# Recognition of SDZ-33 by a nanobody

The starting design was a 119-residue nanobody modelled against the F-box associated domain-containing protein SDZ-33 of Caenorhabditis elegans. It sat on the target mainly through its CDR2 and CDR3 loops. All structures and binding outcomes here were predicted by computer, not measured.

Target sequence: MATVPFPILCLPDFVLQKSLKLMGVVEHLCLSILSKNIKQLIATLKGYPKCFSFKFVPFTSLTVVGERFKHFSFRFDIDESSQNANLRSYTDEGTYITLTVPGFTVKHWIEHVAYVLCRNNSIKLVLWEPNIDEVYEIVKDMRTVEVVIVSSEIQSCHLLKLFPSLRYLGVYKAPISAQILTYNLLHLEVKTKVTLNDILISNCSNFSISGNDVSDKELNFFMRSWIKGSNPRLTKFYIRNSLRVRDPYLETVLFQNIDYIETHKKIYWRTFEISRPDGTKADVMWDPLYNSYFNMTVQH

Starting nanobody: QVQLVESGGGLVQPGGSLRLSCAASGFTFSSYAMTWVRQAPGKGPEWIAVITEGGSTMRTDSTKGRFTISRDNAKNTLYLQMTSLKPEDTALYYCAKGSPWSGRYMDYRGPGTQVTVSS

Co-folded model of the target and the binder:
């Protein structure tokens, strides 16, 4: 089938900008290598309002994540002798186009994609058994605000040394370390095994846990510890329980030896308020029927 | 004034290779993106590969990575290296000034060179 695309580059700049706003990520990447002027024009669209992070996986691919969870994946074909890299992109119809820019390595492509598609030159790294020093060399000139460790063993002190301004960290498969738990993160997301002690020593502001079996007795101990002053930076604590059916949390166990006020009661979720002696309050909510989550949010 | 003259086509067996050339004159070659297009019998034109003035390239998946576009600005010449040729690659191949997204790339094209892949 012969394909002759619309001749968008012959349009006046203001019409061209309107037309570009209707296009997707792959079209923007294709057009962005055609000239410096078109690259700059696409970058001035302020990126995608719904695209605010990159996922960086092993050196063979890059994922751009937009709002509403739409993902755009790119594969690198790397010439080992020159380190030049081709970028393969997929269209919505399942076909793909190969892009080549003379002298572009993986680092050049990541910088280009960030410049064209993202605001603030920021990326989210998704680390899948990488050499962390090689990853650092690629991204050191970028504003890296988020790291997710998926399936690799990375020494925590080395990671924190390379990324001292780290705000968001996800640990999906590797065991979590005390260095990470006690670090002053804005957000810590864990999909690996977490013990009650790990929860108690954590120093992040937002703590999200998935795929763990934290019991109502353990949550009771955590809440009693919080009332006594544990987790002083914590503003939100969230558990998404295992997909497997488990016993629902019991109100009498959860709140044993805890003064509380029930603030909302529905079939699928109930909301309670607990307080520290200094008057600091937290909202507690869980799913009493299916036990699918537990949430505690500190009021301020 | 714009002239594009293709050469290097011919009859070749499946699995063979050809290198197509496009000699350009009548414009500043180094200032424009260039495109290879093919048109098989009874079908419409299909762009295959684009090369920018700076040497960046774009190619469609229809050729499965077997075709490579290049340019020599000193010789005002565009090239298409074709490998692992198949009968379905039989077509008239021509070069065009500009990219598929410019409004004039089909206006400035050569007469083409025939590539026939047959056993």
């Amino acid at each position: 089938m012969a394909t002759v695309p619309f001749p968008i580059l012959c349009l006046p700049d203001f019409v061209l900008q309107k037309s570009l706003k209707l296009m997707g990520v792959v079209e923007h990447l294709c057009l962005s290598i055609l000239s410096k002027n078109i690259k700059q024009l696409i970058a001035t669209l302020k990126g995608y309002p719904k695209c605010f992070s990159f996922k960086f996986v092993p050196f063979t691919s890059l994922t751009v994540v937009g709002e509403r969870f739409k993902h755009f994946s790119f594969r690198f074909d790397i010439d080992e002798s020159s380190q030049n890299a081709n970028l393969r992109s997929y269209t919505d119809e399942g076909t793909y186009i190969t892009l080549t820019v003379p002298g572009f390595t993986v680092k050049h492509w990541i910088e280009h994609v960030a410049y064209v598609l993202c605001r603030n030159n920021s990326i989210k790294l998704v680390l899948w058994e990488p050499n962390i020093d090689e990853v650092y060399e690629i991204v050191k000139d970028m504003r890296t605000v988020e790291v997710v460790i998926v399936s690799s063993e990375i020494q925590s002190c080395h990671l924190l040394k390379l990324f001292p301004s780290l705000r968001y960290l996800g640990v999906y498969k590797a065991p979590i370390s005390a260095q990470i738990l006690t670090y002053n993160l804005l957000h810590l997301e864990v999909k690996t095994k977490v013990t009650l002690n790990d929860i108690l020593i954590s120093n992040c502001s937002n703590f999200s846990i998935s795929g763990n079996d934290v019991s109502d007795k353990e949550l009771n101990f955590f809440m009693r510890s919080w009332i006594k002053g544990s987790n002083p930076r914590l503003t939100k604590f969230y558990i998404r329980n295992s997909l497997r059916v488990r016993d629902p949390y019991l109100e009498t166990v959860l709140f044993q030896n805890i003064d509380y006020i029930e603030t909302h009661k529905k079939i699928y979720w109930r909301t309670f308020e607990i307080s520290r002696p200094d008057g600091t309050k937290a909202d507690v909510m869980w799913d009493p029927l299916y036990n699918s989550y537990f949430n505690m949010t500190v009021q301020h | 004034q714009v002239q594009l003259v293709e050469s290097g086509g011919g009859l070749v067996q499946p699995g063979g290779s050809l290198r197509l050339s496009c000699a350009a004159s009548g414009f500043t070659f180094s200032s424009y993106a260039m495109t290879w297009v093919r048109q098989a019998p009874g079908k419409g034109p299909e762009w295959i590969a684009v090369i920018t003035e700076g040497g960046s390239t774009m190619r469609t998946d229809s050729t499965k990575g077997r075709f490579t576009i290049s340019r020599d600005n000193a010789k005002n010449t565009l090239y298409l290296q074709m490998t692992s040729l198949k009968p379905e690659d039989t077509a008239l191949y021509y070069c065009a000034k500009g990219s598929p997204w410019s409004g004039r790339y089909m206006d400035y094209r050569g007469p083409g060179t025939q590539v026939t892949v047959s056993s």

Numbering runs sequentially along each chain, not by an antibody scheme, and residues belong to the nanobody unless labelled as the target's.

In CDR2, T57 and R59 formed backbone hydrogen bonds with a target strand at T100 and T98. Between them, M58 lay against target C30, I33, L34 and L99, while nearby T52 met target L34 and S56 met target V101. In CDR3, W101 nestled among target P5, I8, L9, L31 and L34, with P100 and Y105 near the target's N terminus. Framework residues E46 and D61 rested on target A2 and Y96.

Each step made replacements in the template, meaning the best design up to that point.

## The loops around target L34

The first step, E53I/P100Y/W101M/G103V, underperformed the starting design in silico. P100 had rested on target P5, and W101 had combined broad nonpolar contact with backbone hydrogen bonds to target I8 and L9. The other two positions had only grazed the surface. The variant could not be placed reliably, so the cause was uncertain, though losing both a rigid proline and a large indole ring may have unsettled CDR3.

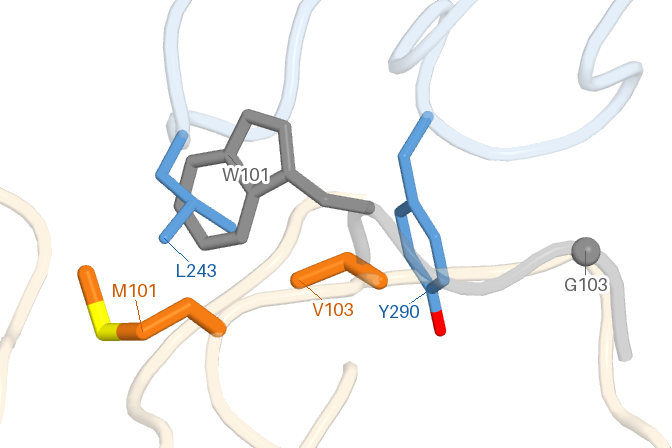
W101M and G103V near target L243 and Y290, with the old binder laid onto the new pose, old side chains gray, new ones orange and target residues blue. Here and below, any dashes link polar atoms that lie close in one sampled model; the discussion ignores those that don't recur across predictions.

Y32S/A33V/T52S/E53S/R104D brought a large predicted gain and became the template. S52 kept threonine's contact with target L34, V33 now brushed that leucine, and position 53 no longer reached it. Positions 32 and 104 had no lasting contact before or after, while the unchanged S56 gained target I33. Smaller side chains may have let CDR2 settle against the helix, but these modest changes did not explain so large an effect or single out one replacement.

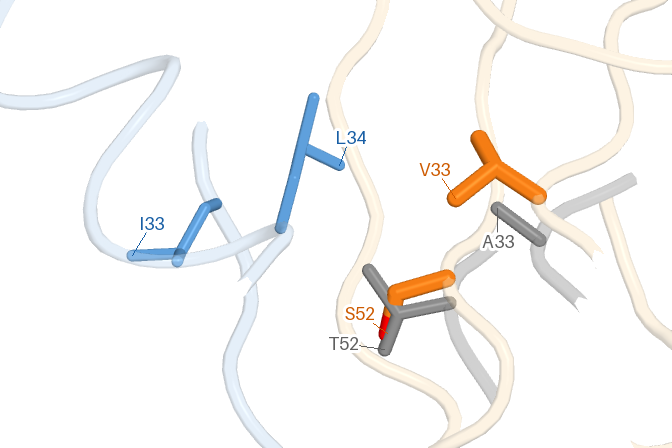
T52S and A33V beside target I33 and L34.

## The CDR2 strand and its surroundings

T57I, made alone, was predicted to be harmful. The backbone hydrogen bond to target T100 survived, but M58 lost target I33 and R59 no longer lay against target T98. Both side chains are beta-branched, so the lost hydroxyl or the added bulk probably disturbed the fit of the neighbouring residues.

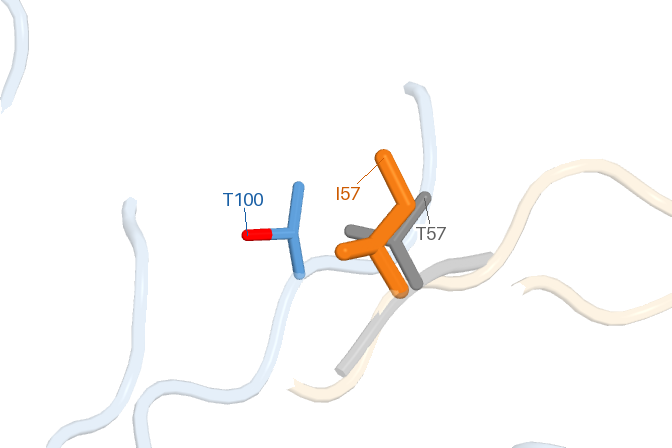
T57I opposite target T100.

With V33A/S99V/D104S came a slight predicted loss. V99 settled on target L9, and S104 reached target P7. However, A33 lost valine's light touch on target L34, and M58 exchanged target I33 and L34 for target I97. The added CDR3 contacts may not have made up for a looser hold on the helix.

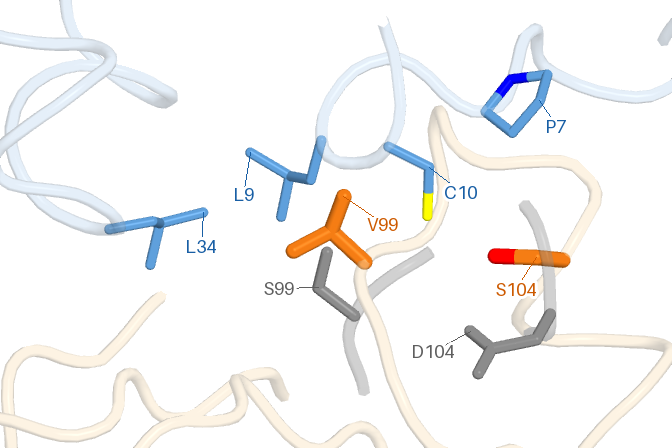
S99V and D104S with target P7, L9, C10 and L34.

The V50T/M58F/S99V variant was predicted to bind far more weakly than the template. M58 had fitted against target C30, I33 and L34, with V50 and S99 at the fringe of that patch, and no dependable pose emerged afterwards. A rigid phenyl ring may not fit where flexible methionine did, although the accompanying replacements could also have been responsible.

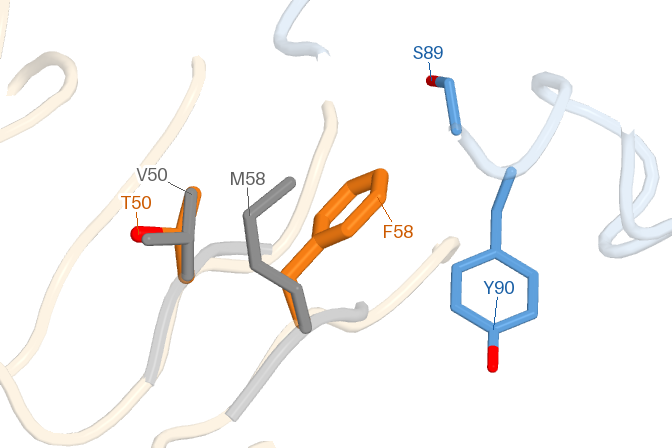
M58F and V50T in an overlay on the new pose, with target S89 and Y90.

S53E/S56T was expected to reduce affinity sharply. S53 had made no lasting contact, whereas S56 had sat against target I33 and V101. The new pose was too uncertain to interpret. Threonine's extra methyl group might have crowded a close fit, or the glutamate might have brought an unfavorable charge.

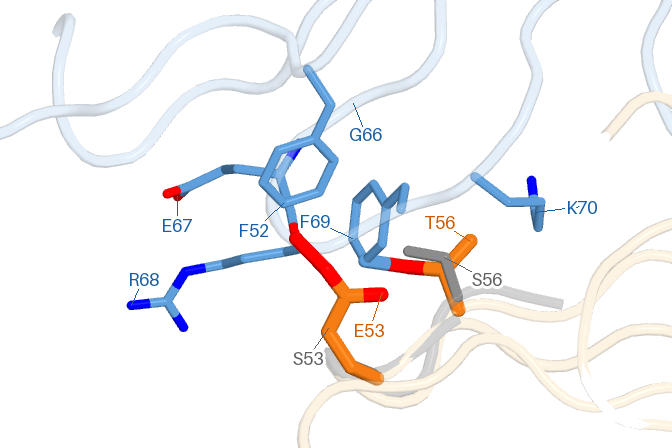
S56T and S53E in an overlay on the new pose, with target F52, E67, R68 and F69.

## CDR3 and the target's helices

V33A/S102Y/D104E underperformed by a wide margin in silico. In the template, V33 had skimmed target L34, S102 had skimmed target P7 and L9, and D104 had lacked a steady partner. The variant found no reliable placement, and such light contacts did not account for the size of the loss.

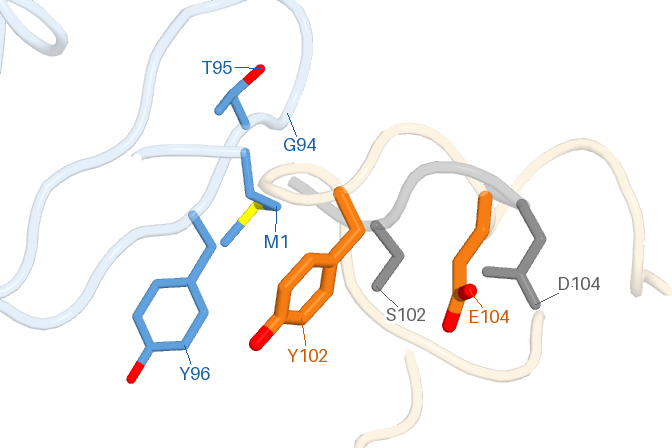
S102Y and D104E in an overlay on the new pose, with target M1, G94, T95 and Y96.

S99V/S102F gave a slight predicted gain and was carried forward. The pose shifted, and F102 lay against target L16, M23 and L31, a nonpolar surface well suited to a phenyl ring. V99 only brushed target L34. D61 gained a hydrogen bond to target T98, while M58 lost target I33 and W101 lost target L34. This trading of contacts may explain why the benefit was small.

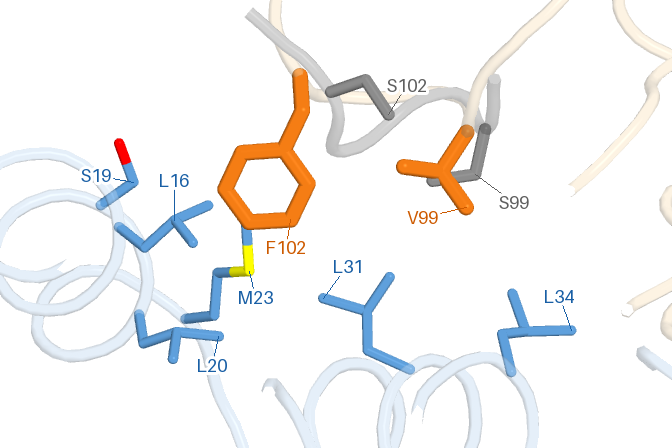
S102F and S99V in an overlay on the new pose, with target L16, M23, L31 and L34.

## The strand at target T98

R59M was predicted to be harmless but no improvement, so the template stood. Methionine kept the backbone hydrogen bond to target T98 without arginine's packing there. Elsewhere, D61 lost its bond to that threonine, W101 traded target L31 for target I97, and V99 and D104 reached target I8 and P5. The main chain thus seemed to matter more at position 59 than the positive charge.

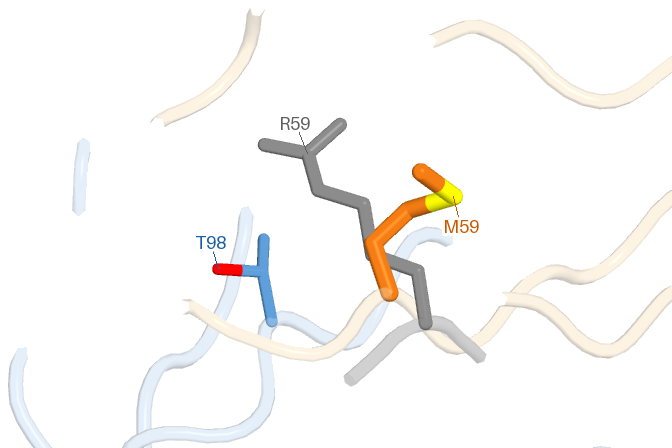
R59M opposite target T98.

## The patches at target M23 and L34

V33L/F102L/G103R left predicted affinity about where it was and was not retained. L33 made fuller contact with target L34, while L102 kept target L16 and M23 but lost target L31. R103, like the glycine before it, had no steady partner. W101 and D104 picked up contacts as R59 lost its packing, so gains and losses may have cancelled.

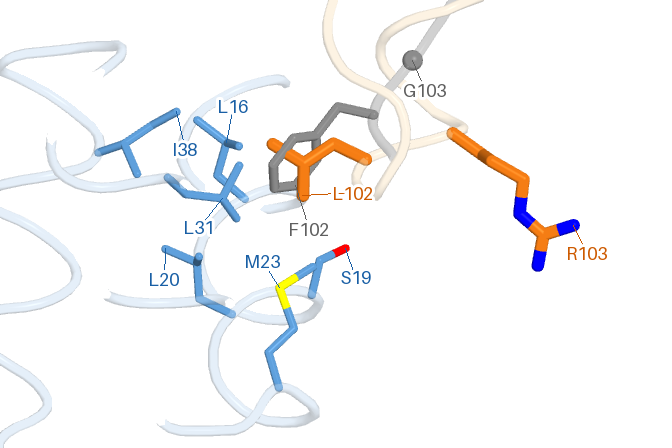
F102L and G103R with target L16, M23 and L31.

V33I/F102Y/G103R merely matched the template in silico. I33 reached target L9 and L34, and Y102 spread across target I8, L11, L16, S19 and M23, giving up target L31. The nanobody's first two residues also met target T3 and P5. Tyrosine was evidently tolerated in this setting, but the wider footprint brought no predicted advantage.

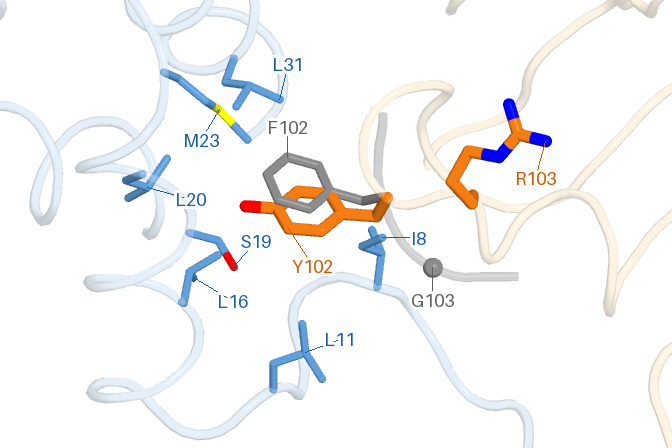
F102Y and G103R with target I8, L11, L16, S19 and M23.

G98A/F102L produced neither a predicted gain nor a loss, and the template was kept. Position 98 stayed off the target, and L102 lay against target I8 and M23. V99 gained target I8 and L9. D61 exchanged its salt bridge with target R88 and its bond to target T98 for a hydrogen bond to the backbone of target Y96. Leucine again seemed a workable substitute, suggesting that position 102 needed nonpolar bulk more than aromaticity.

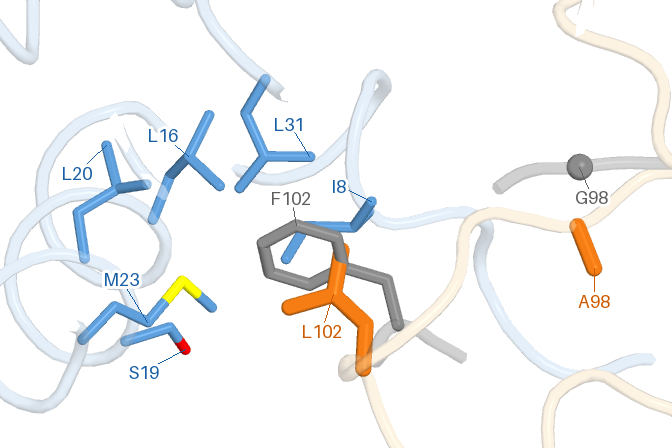
F102L and G98A with target I8, L16, M23 and L31.

## The framework edge and the flank of CDR3

V33I/T60V/G103R slightly outperformed the template in silico and took its place. I33 pressed on target L34, which valine had only grazed. V60 rested on target T95, whereas threonine had lightly touched target Y96, and R103 found no lasting contact. Better nonpolar fit at two separate sites was a plausible cause, though no replacement was tested alone.

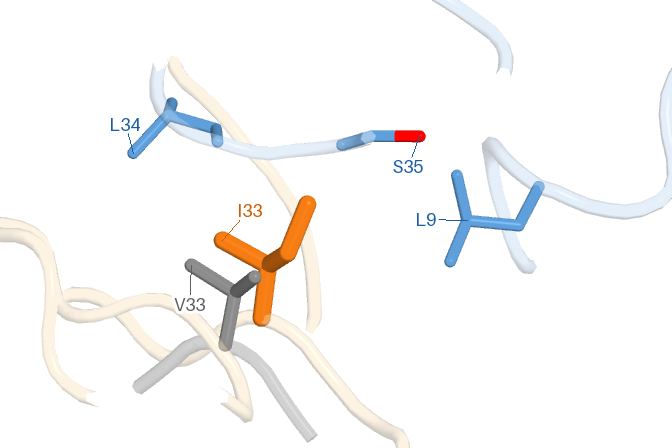
V33I beside target L9, L34 and S35.

V60T/R103Q was predicted to be neutral and was set aside. T60 only skimmed target T95 and Y96, and position 103 remained free. M58 lost target L99, R59 its packing on target T98, and D61 its salt bridge. In return, V2 met target P5, F102 met target L11, and Y108 bonded to the backbone of target T3. Neither V60 nor R103 appeared essential.

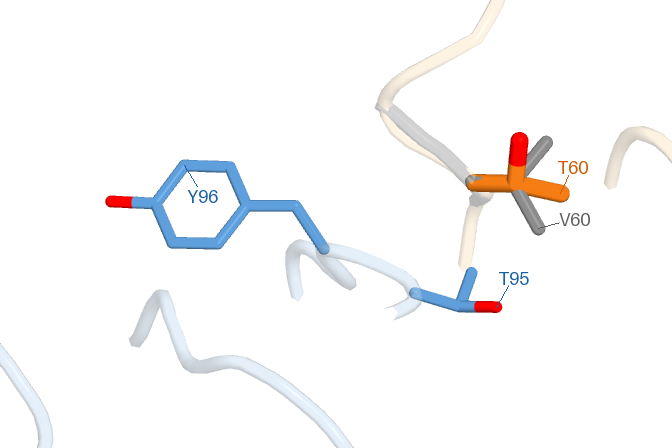
V60T beside target T95 and Y96.

The S53E/V60T/D104Q variant was predicted to bind about as tightly as the template and did not displace it. Position 53 stayed clear of the target, T60 again eased away from target T95, and Q104 lost aspartate's contact with target F6. Tolerance of E53 here pointed toward S56T as the cause of the earlier S53E/S56T loss, although the templates differed.

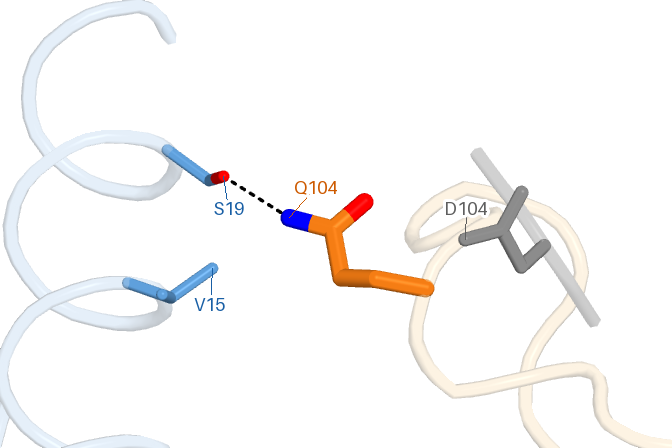
D104Q in an overlay on the new pose, with target V15 and S19.

## The interface as a whole

The best design was the template established by V33I/T60V/G103R. It carried Y32S/A33I/T52S/E53S/T60V/S99V/S102F/G103R/R104D relative to the starting nanobody and far outperformed it in silico, with moderate confidence in the modelled interface.

Final nanobody: QVQLVESGGGLVQPGGSLRLSCAASGFTFSSSIMTWVRQAPGKGPEWIAVISSGGSTMRVDSTKGRFTISRDNAKNTLYLQMTSLKPEDTALYYCAKGVPWFRDYMDYRGPGTQVTVSS

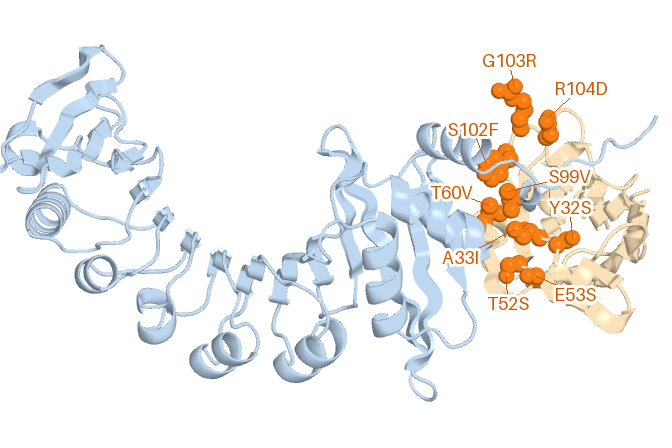
The final complex, with the target pale blue, the nanobody pale orange and side chains that differ from the start as orange spheres.

The predictions favored a binder that paired its backbone with the target's strand, joining T57, R59 and D61 to target T100, T98 and Y96, with D61 adding a salt bridge to target R88. Threonine was preferred to isoleucine at 57, whereas 59 accepted methionine. Around target L34, the favored arrangement combined flexible M58, aliphatic I33 and V50, and small S52, while S56 hydrogen-bonded to the backbone of target I33.

In CDR3, the predictions favored large nonpolar side chains against the helices: W101 on target E27, C30 and L31, and F102 on target I8, S19, M23 and L31, with leucine or tyrosine workable at 102 in the later designs. Y108 covered target P5, F6 and P7, and positions 60, 103 and 104 allowed some variety. Besides T57I, the changes to avoid were a ring at 58, a branched side chain at 56 and removal of W101, though each of these three was tested only alongside other replacements.